Side-chain replacements in a minibinder against a UPF0489 family protein

A tyrosine on a target helix was the most distinctive residue of this site, lying against both a strand and a helix of the starting binder. The target was a UPF0489 family protein from Bacteria candidate phyla, possibly a single domain of it, and the binder had 80 residues. All structures and outcomes were computed from predicted interfaces rather than measured.

Target sequence: MEHYQGFFLKEKLGNNAFTYELRGPNAQLRVPKLILGTTKDLKIGSKPAFSECDESGKVKEYLGLEYFIKLNNSSNPIYIFDNHNHALYFRYKELRNGDITKGKQDKIALIHIDQHSDLNQNTNTLPETNLDDVFNFVQTKCNVGNFIEPALKANLISHMDQIRSEYKLLNYQNIHKNYILDIDLDFRAEEMSIEQFDETIKKTKNLILNAKVVTIATSPYFLPQEKAIQLLQILLD

Starting binder: GLVLPIKLRLSSRGNPDNVIKIRGKLPIDEEGRLKKPDIIKFKFKGKTYEFEVKPYKNPKEFVPIIDKLLDYAEEILRNA

Predicted starting complex, target first:
Amino acid sequence: MEHYQGFFLKEKLGNNAFTYELRGPNAQLRVPKLILGTTKDLKIGSKPAFSECDESGKVKEYLGLEYFIKLNNSSNPIYIFDNHNHALYFRYKELRNGDITKGKQDKIALIHIDQHSDLNQNTNTLPETNLDDVFNFVQTKCNVGNFIEPALKANLISHMDQIRSEYKLLNYQNIHKNYILDIDLDFRAEEMSIEQFDETIKKTKNLILNAKVVTIATSPYFLPQEKAIQLLQILLD
Amino acid sequence: GLVLPIKLRLSSRGNPDNVIKIRGKLPIDEEGRLKKPDIIKFKFKGKTYEFEVKPYKNPKEFVPIIDKLLDYAEEILRNA
């Protein structure tokens, strides 16, 4: 039962559904293999993780990571991946240990660092039956913008603290003893002062250290992957 | 006078033509207070949108105002 072995999403599903008919006959996206590693294993992939046709008719392709990474040098589980919706799978894998049967699940607080709320409508119900069903849901029934609503309706998240700006991050006071942390690096798309940057890094590192599970998206649609890798090295090294 | 700069960018994921950029300034006093109401303006798809900021005496009120501005912009993106 091994997920994330490296594959292409070729159907008009999930992240590949955006402007599918306009992206030519071989419209597909790469979903990388997950490896155990460190930030030294972060590499930009050679195939698109996301793609779309803009209003002018131009097809844009966004390279993601060569590998998804579970850190092998951290005290808590930390996952690094490109498209944000993959976070949902890694949360279930770590918090349910492959057993998502009813009555054995405790809900946990989510701290969500992302300028976007990720609350675009998604009427699909997350199947809380087994990890195979969760994996398929993540690839085919949600995308980077609509994966949170199904997660909130499921039996995993008790409540969510959204940190949608550097202004809020600088003023955030965490009150949760047990929480999961979800970081979208596109949060850092705008430039800020060196002093503000250093302080936000300190706060983010502390949140990473104390979380039960950390999921970090490099979000190729919004952020050049070179910059995302640099930020990861700052946050995790 | 002092200004509090606002610089935000928000888009609908999966739609590159739906991007809102907000750049503004709030004229504040030396204690960080906004003495007069102000309006943050931004353009999206040929329309000008306005977000009113009421005067405030507590500088910490800036963060909730940014959250509300992001909610406003995101609602515009959802309806686009």
């Amino acid at each position: 039962m091994e997920h994330y072995q490296g594959f292409f999403l070729k159907e008009k599903l999930g992240n590949n559904a955006f402007t599918y008919e306009l992206r030519g006959p071989n419209a597909q996206l790469r979903v990388p293999k997950l490896i155990l590693g460190t930030t030294k294993d972060l590499k930009i992939g050679s195939k698109p993780a996301f793609s779309e046709c803009d209003e002018s008719g131009k097809v844009k392709e966004y390279l993601g990571l060569e590998y998804f990474i579970k850190l092998n040098n951290s005290s808590n589980p930390i996952y690094i991946f490109d498209n944000h919706n993959h976070a949902l799978y890694f949360r279930y894998k770590e918090l349910r240990n492959g057993d998502i049967t009813k009555g054995k699940q405790d809900k946990i607080a989510l701290i969500h660092i992302d300028q976007h709320s990720d609350l675009n409508q998604n009427t699909n119900t997350l199947p809380e039956t087994n990890l195979d069903d969760v994996f398929n849901f993540v690839q085919t029934k949600c995308n980077v913008g609509n994966f949170i609503e199904p997660a909130l309706k499921a039996n995993l998240i008790s409540h969510m603290d959204q940190i949608r700006s550097e202004y809020k991050l600088l003023n955030y006071q965490n009150i949760h003893k047990n929480y999961i942390l979800d970081i979208d690096l596109d949060f850092r798309a705008e430039e800020m002062s060196i002093e503000q940057f250093d302080e936000t890094i300190k706060k983010t590192k502390n949140l990473i250290l104390n979380a039960k599970v950390v999921t970090i998206a490099t979000s190729p649609y919004f952020l050049p992957q070179e910059k995302a890798i640099q930020l990861l090295q700052i946050l995790l090294d | 006078g002092l200004v509090l700069p606002i610089k935000l960018r928000l888009s609908s994921r999966g739609n590159p033509d739906n991007v809102i950029k907000i750049r503004g300034k709030l004229p504040i006093d030396e204690e960080g207070r906004l003495k007069k109401p102000d309006i943050i303006k931004f353009k999206f798809k040929g329309k000008t949108y306005e977000f009113e900021v009421k005067p405030y005496k507590n500088p910490k009120e800036f963060v909730p105002i940014i959250d509300k501005l992001l909610d406003y912009a995101e609602e515009i993106l959802r309806n686009a």

The binder's first strand ran from that tyrosine, Y167, to target Q115 and H116. The following loop placed binder R13 between target D118 and D184, while the binder's helix presented acidic side chains to target R164 and K168. Each trial modified the best design so far, termed the working design.

(1) When R9D/P16E/I66S was introduced, predicted binding declined sharply. No reliable complex was obtained. Binder R9 had made a backbone hydrogen bond to target Q115, P16 had rested on target E52 and D54, and I66 on target Y167. New acids near an acidic surface and a smaller hydrophobic contact could both have contributed.

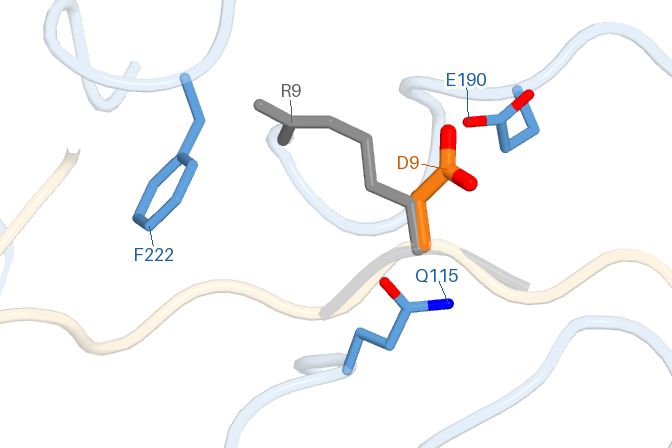
R9D near target Q115, E190 and F222, with the variant overlaid on the earlier pose, the old side chain gray, the new one orange and target residues blue. Throughout, dashed lines are the polar contacts of just the one model drawn; a bond that most other predictions lack is treated as absent in the text.

(2) Predicted binding strength for F62L seemed level with the working design. Leucine lay against target Y167 as phenylalanine had, suggesting that this helix position did not require an aromatic ring. F62 was retained.

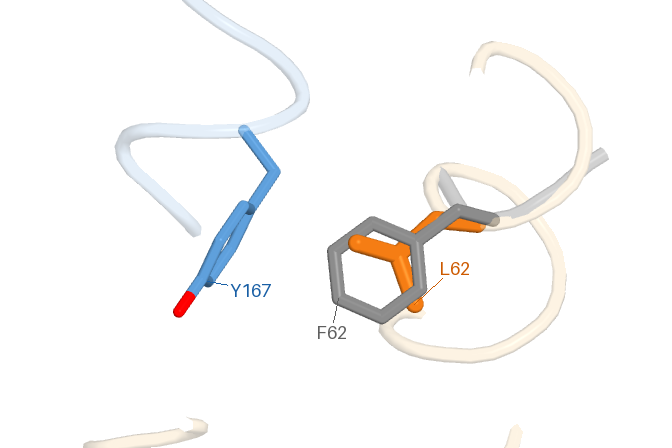
F62L with target Y167.

(3) P16K was judged a gain for predicted binding. Proline in this binder loop had touched target E52 and D54, whereas lysine lay against target Y62, Y221 and F222 and made a backbone hydrogen bond to Y221. Its long, flexible chain probably suited these aromatic rings, and it formed no salt bridge. The variant became the working design.

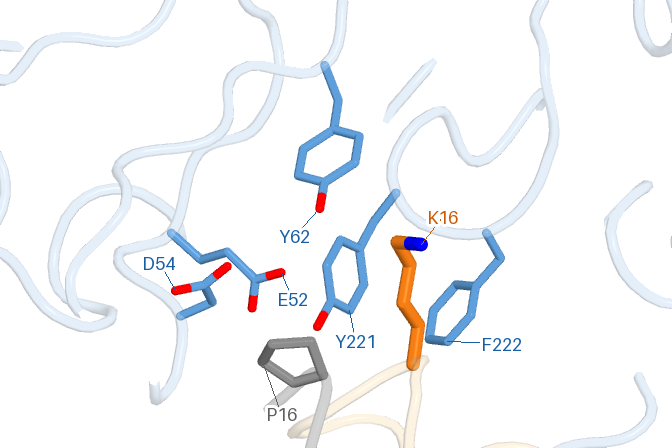
P16K with target E52, D54, Y62, Y221 and F222.

(4) N15Y/L70K/R78P was modelled as strongly affinity-reducing and yielded no dependable pose. Binder N15 had only grazed the target, L70 had lain against target R164, and R78 had hydrogen-bonded to target N120. Added loop bulk, a positive charge beside arginine and a proline in the helix were all plausible liabilities.

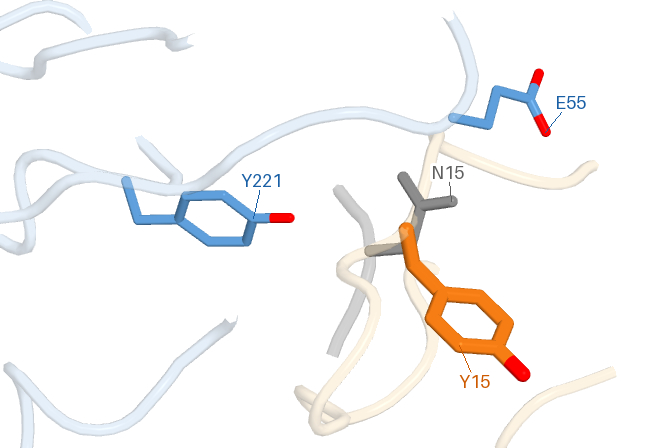
N15Y with target E55 and Y221.

(5) With D17K/T48I/P59M, predicted binding improved. Binder D17 had made little contact, but K17 formed a salt bridge with target E55, despite the like charge of target K60 nearby. M59 reached target N171, which proline had not, while position 48 had no stable contact in either form. Binder R9 also gained a salt bridge to target D186. The individual contributions were unresolved, and all three replacements entered the working design.

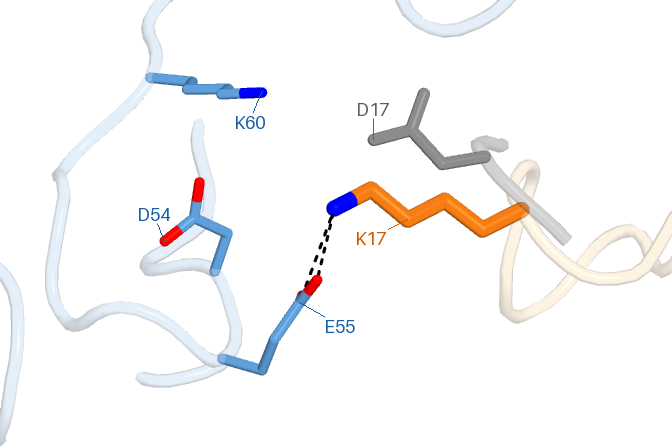
D17K with target D54, E55 and K60.

(6) Predicted binding for R23K seemed weaker than for the working design. Arginine on the binder's second strand had paired with target E191, whereas lysine held no lasting contact. Since the charge was unchanged, arginine's longer reach and broader hydrogen-bonding group may have mattered. R23 was kept.

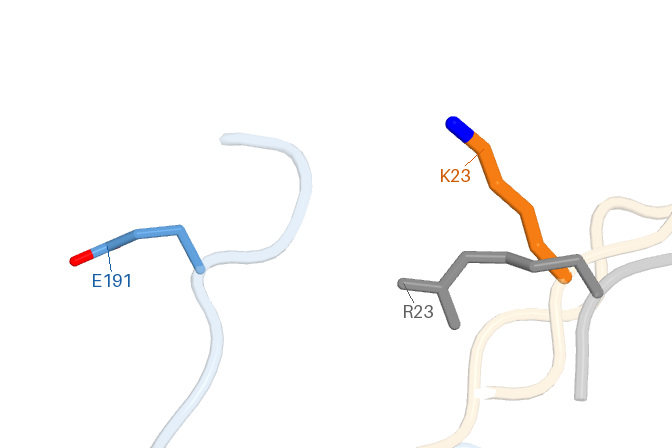
R23K with target E191.

(7) L8M/R13K/R23K amounted to a loss in predicted binding. M8 preserved the contact with target Y167. Binder R13 had bridged target D114 and D184 and hydrogen-bonded to H84 and the H116 backbone; K13 gave up these bonds for target D118 and the V144 backbone. Because R23K again lost its partner and was unfavorable alone, the cost of R13K could not be established.

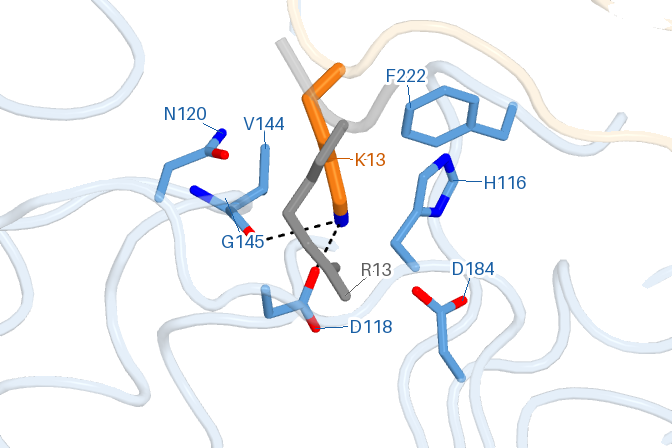
R13K with target H116, D118, N120, V144, G145, D184 and F222.

(8) P5A was predicted to reduce affinity. The backbone hydrogen bond to target Y167 survived, so the local contact did not explain the result. Proline may have steadied the start of the binder's strand, since the more distant salt bridges to target E55 and E191 from K17 and R23 were lost.

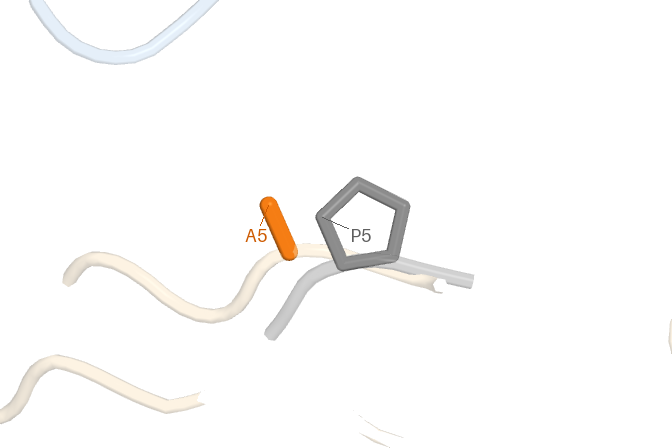
P5A, with no target residue near enough to be drawn.

(9) On introduction of G14K, predicted binding held steady. Lysine in the binder loop leaned on target N120, which glycine had scarcely reached, but the bridge from binder K17 to target E55 disappeared. The added contact brought no net benefit, and G14 remained.

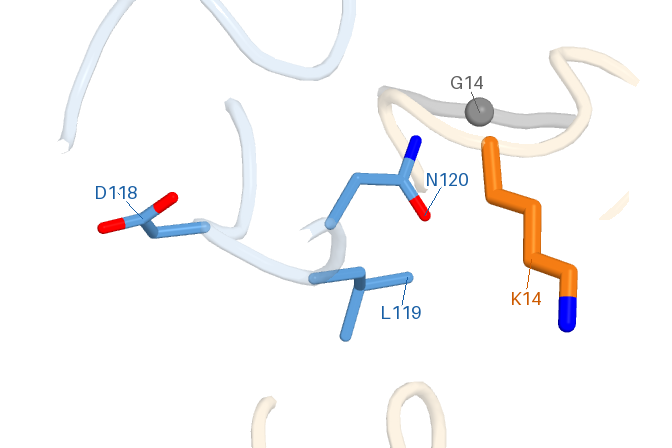
G14K with target D118, L119 and N120.

(10) Predicted binding strength for N15Y/L70V/R78E appeared far below that of the working design, and no credible complex emerged. Of the original binder residues, only L70 had made substantial contact, with target R164. Valine is shorter and less suited to helices, although N15Y, shared with trial 4, was an equally possible cause.

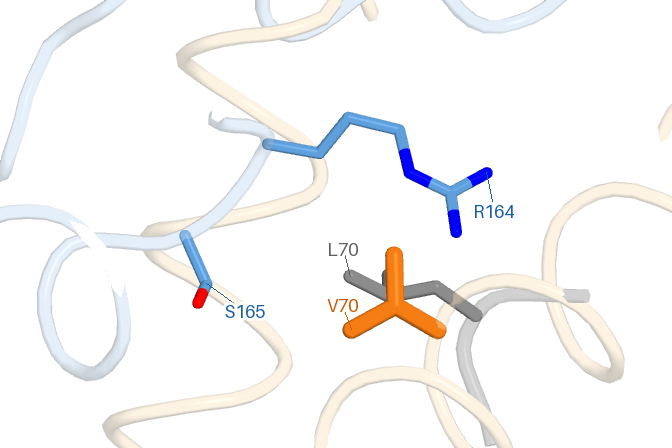
L70V near target R164 and S165, with the variant overlaid on the earlier pose.

(11) K60Q made essentially no difference to predicted binding. Neither side chain at this position on the binder's helix engaged the target consistently. The bridge from binder R23 to target E191 lapsed while R13 gained one to target D118, a reminder that single contacts could shift without changing the outcome. The replacement was not adopted.

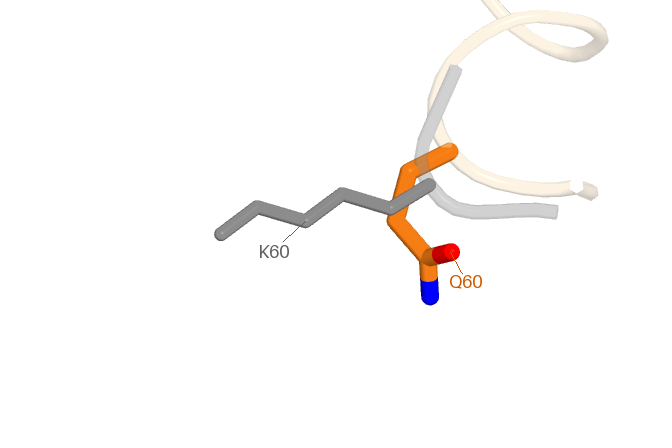
K60Q, with no target residue near enough to be drawn.

(12) L10I/K16P/Y56F was computed to lower affinity. Binder I10 gained contacts with target Q115 and H116, and position 56 stayed out of contact. The restored proline still touched target Y221 and F222 but lost Y62 and all of lysine's hydrogen bonds. This agreed with trial 3, though the reversion was not isolated here.

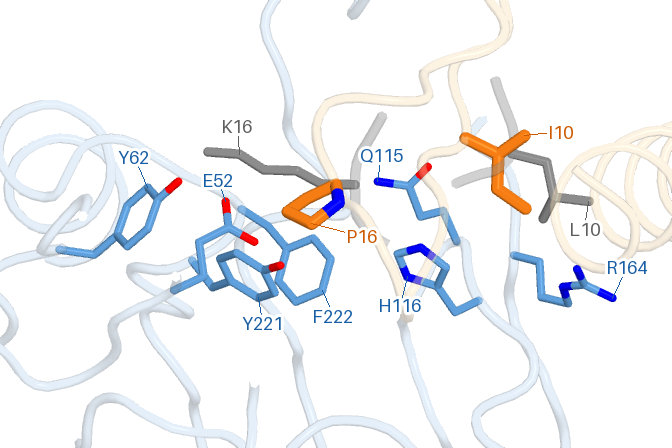
K16P and L10I with target E52, Y62, Q115, H116, R164, Y221 and F222.

(13) When P5T/L10I/K17L was introduced, predicted binding fell steeply. Binder T5 kept the backbone bond to target Y167, and I10 made little contact. L17 abandoned target E55 for Y221 and F222, while binder K16 lost its contact with target Y62 and its backbone bond to Y221. Leucine may have competed with K16 for the aromatic patch, but removing P5 could also have contributed.

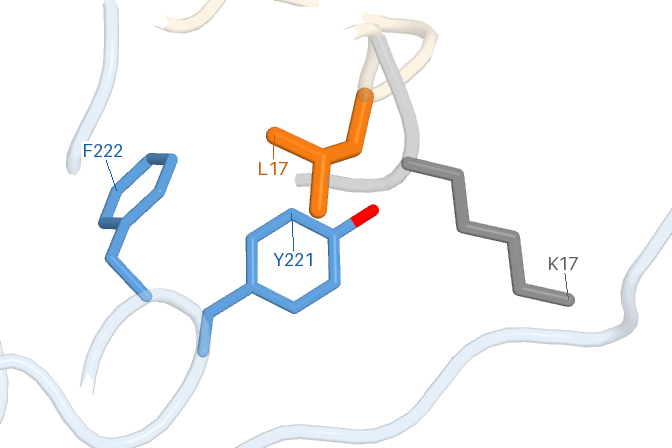
K17L with target Y221 and F222, with the earlier binder overlaid on the new pose.

(14) The D71N variant was expected to bind less strongly than the working design. The salt bridge from the binder's helix to target R164 became a hydrogen bond from a neutral amide. As the two side chains are similar in size, the loss of charge was the likely cause.

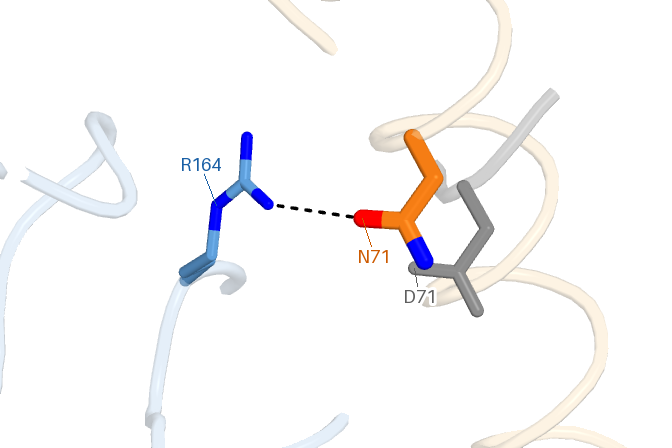
D71N with target R164.

(15) M59K counted as a loss for predicted binding. Both binder side chains lay against target N171, and the only contact lost was between binder K7 and target E191. The contacts offered little explanation, though an uncharged chain may have been better suited to this end of the helix.

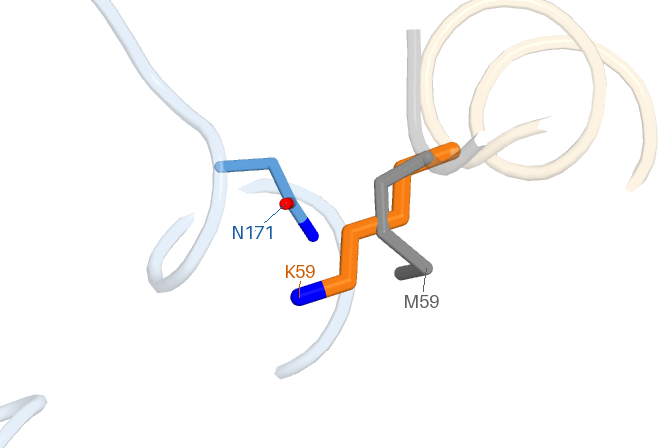
M59K with target N171.

(16) R9K/N15Y/L70Q was predicted to reduce affinity greatly, and the pose shifted. Binder K9 touched target E191 in place of arginine's bonds to Q115 and D186. Y15 met target T19, Q70 stayed on target R164 and added a hydrogen bond to its backbone, and binder K16 lost target Y62. Every N15Y variant had fared badly, but each also replaced L70, so the two effects remained confounded.

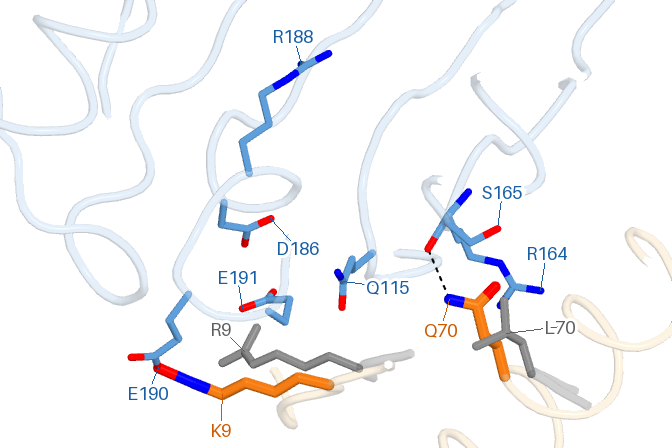
R9K and L70Q with target Q115, R164, S165, D186, R188, E190 and E191.

(17) With D67N alone, predicted binding declined drastically, leaving no trustworthy pose. Binder D67 had formed a salt bridge with target K168 and a backbone hydrogen bond to R164. Asparagine preserves the shape but not the charge, which suggested that this ion pair helped to anchor the helix.

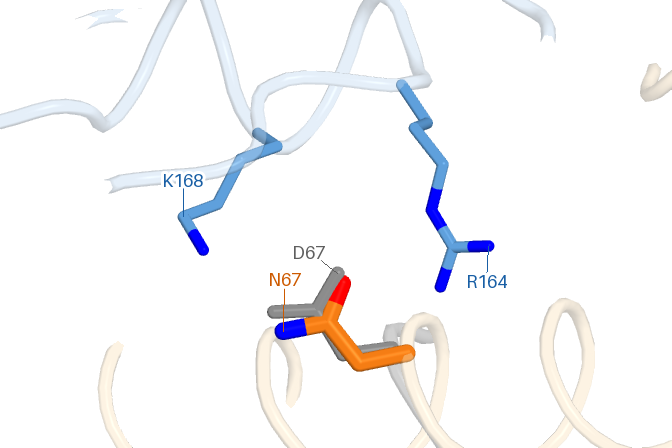
D67N with target R164 and K168.

The best design overall was that of trial 5, carrying P16K/D17K/T48I/P59M. Its interface was modelled with confidence, and its predicted binding was far better than that of the starting binder.

Final binder: GLVLPIKLRLSSRGNKKNVIKIRGKLPIDEEGRLKKPDIIKFKFKGKIYEFEVKPYKNMKEFVPIIDKLLDYAEEILRNA

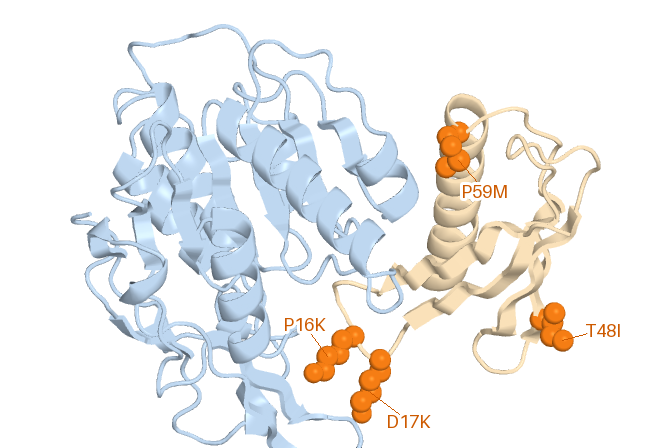
The final complex, with the target pale blue, the binder pale orange and side chains that differ from the start as orange spheres.

For this target, the predictions favored acidic residues on the binder's helix, above all D67 opposite target K168, and D71 opposite target R164. Binder L8, F62 and I66 provided hydrophobic cover for target Y167, with leucine also acceptable at 62. Single replacements further supported lysine at binder position 16 against target Y62, Y221 and F222, arginine at 23 facing target E191, methionine over lysine at 59, and proline over alanine at 5. Binder R9, R13 and K17 matched acidic target residues, and L70 lay along target R164, although none was tested alone.

The predictions argued against neutralizing the helix aspartates, exchanging R23 for lysine, restoring proline at 16, or combining tyrosine at 15 with a replacement of L70. Lysine at 14 and glutamine at 60 offered no predicted advantage.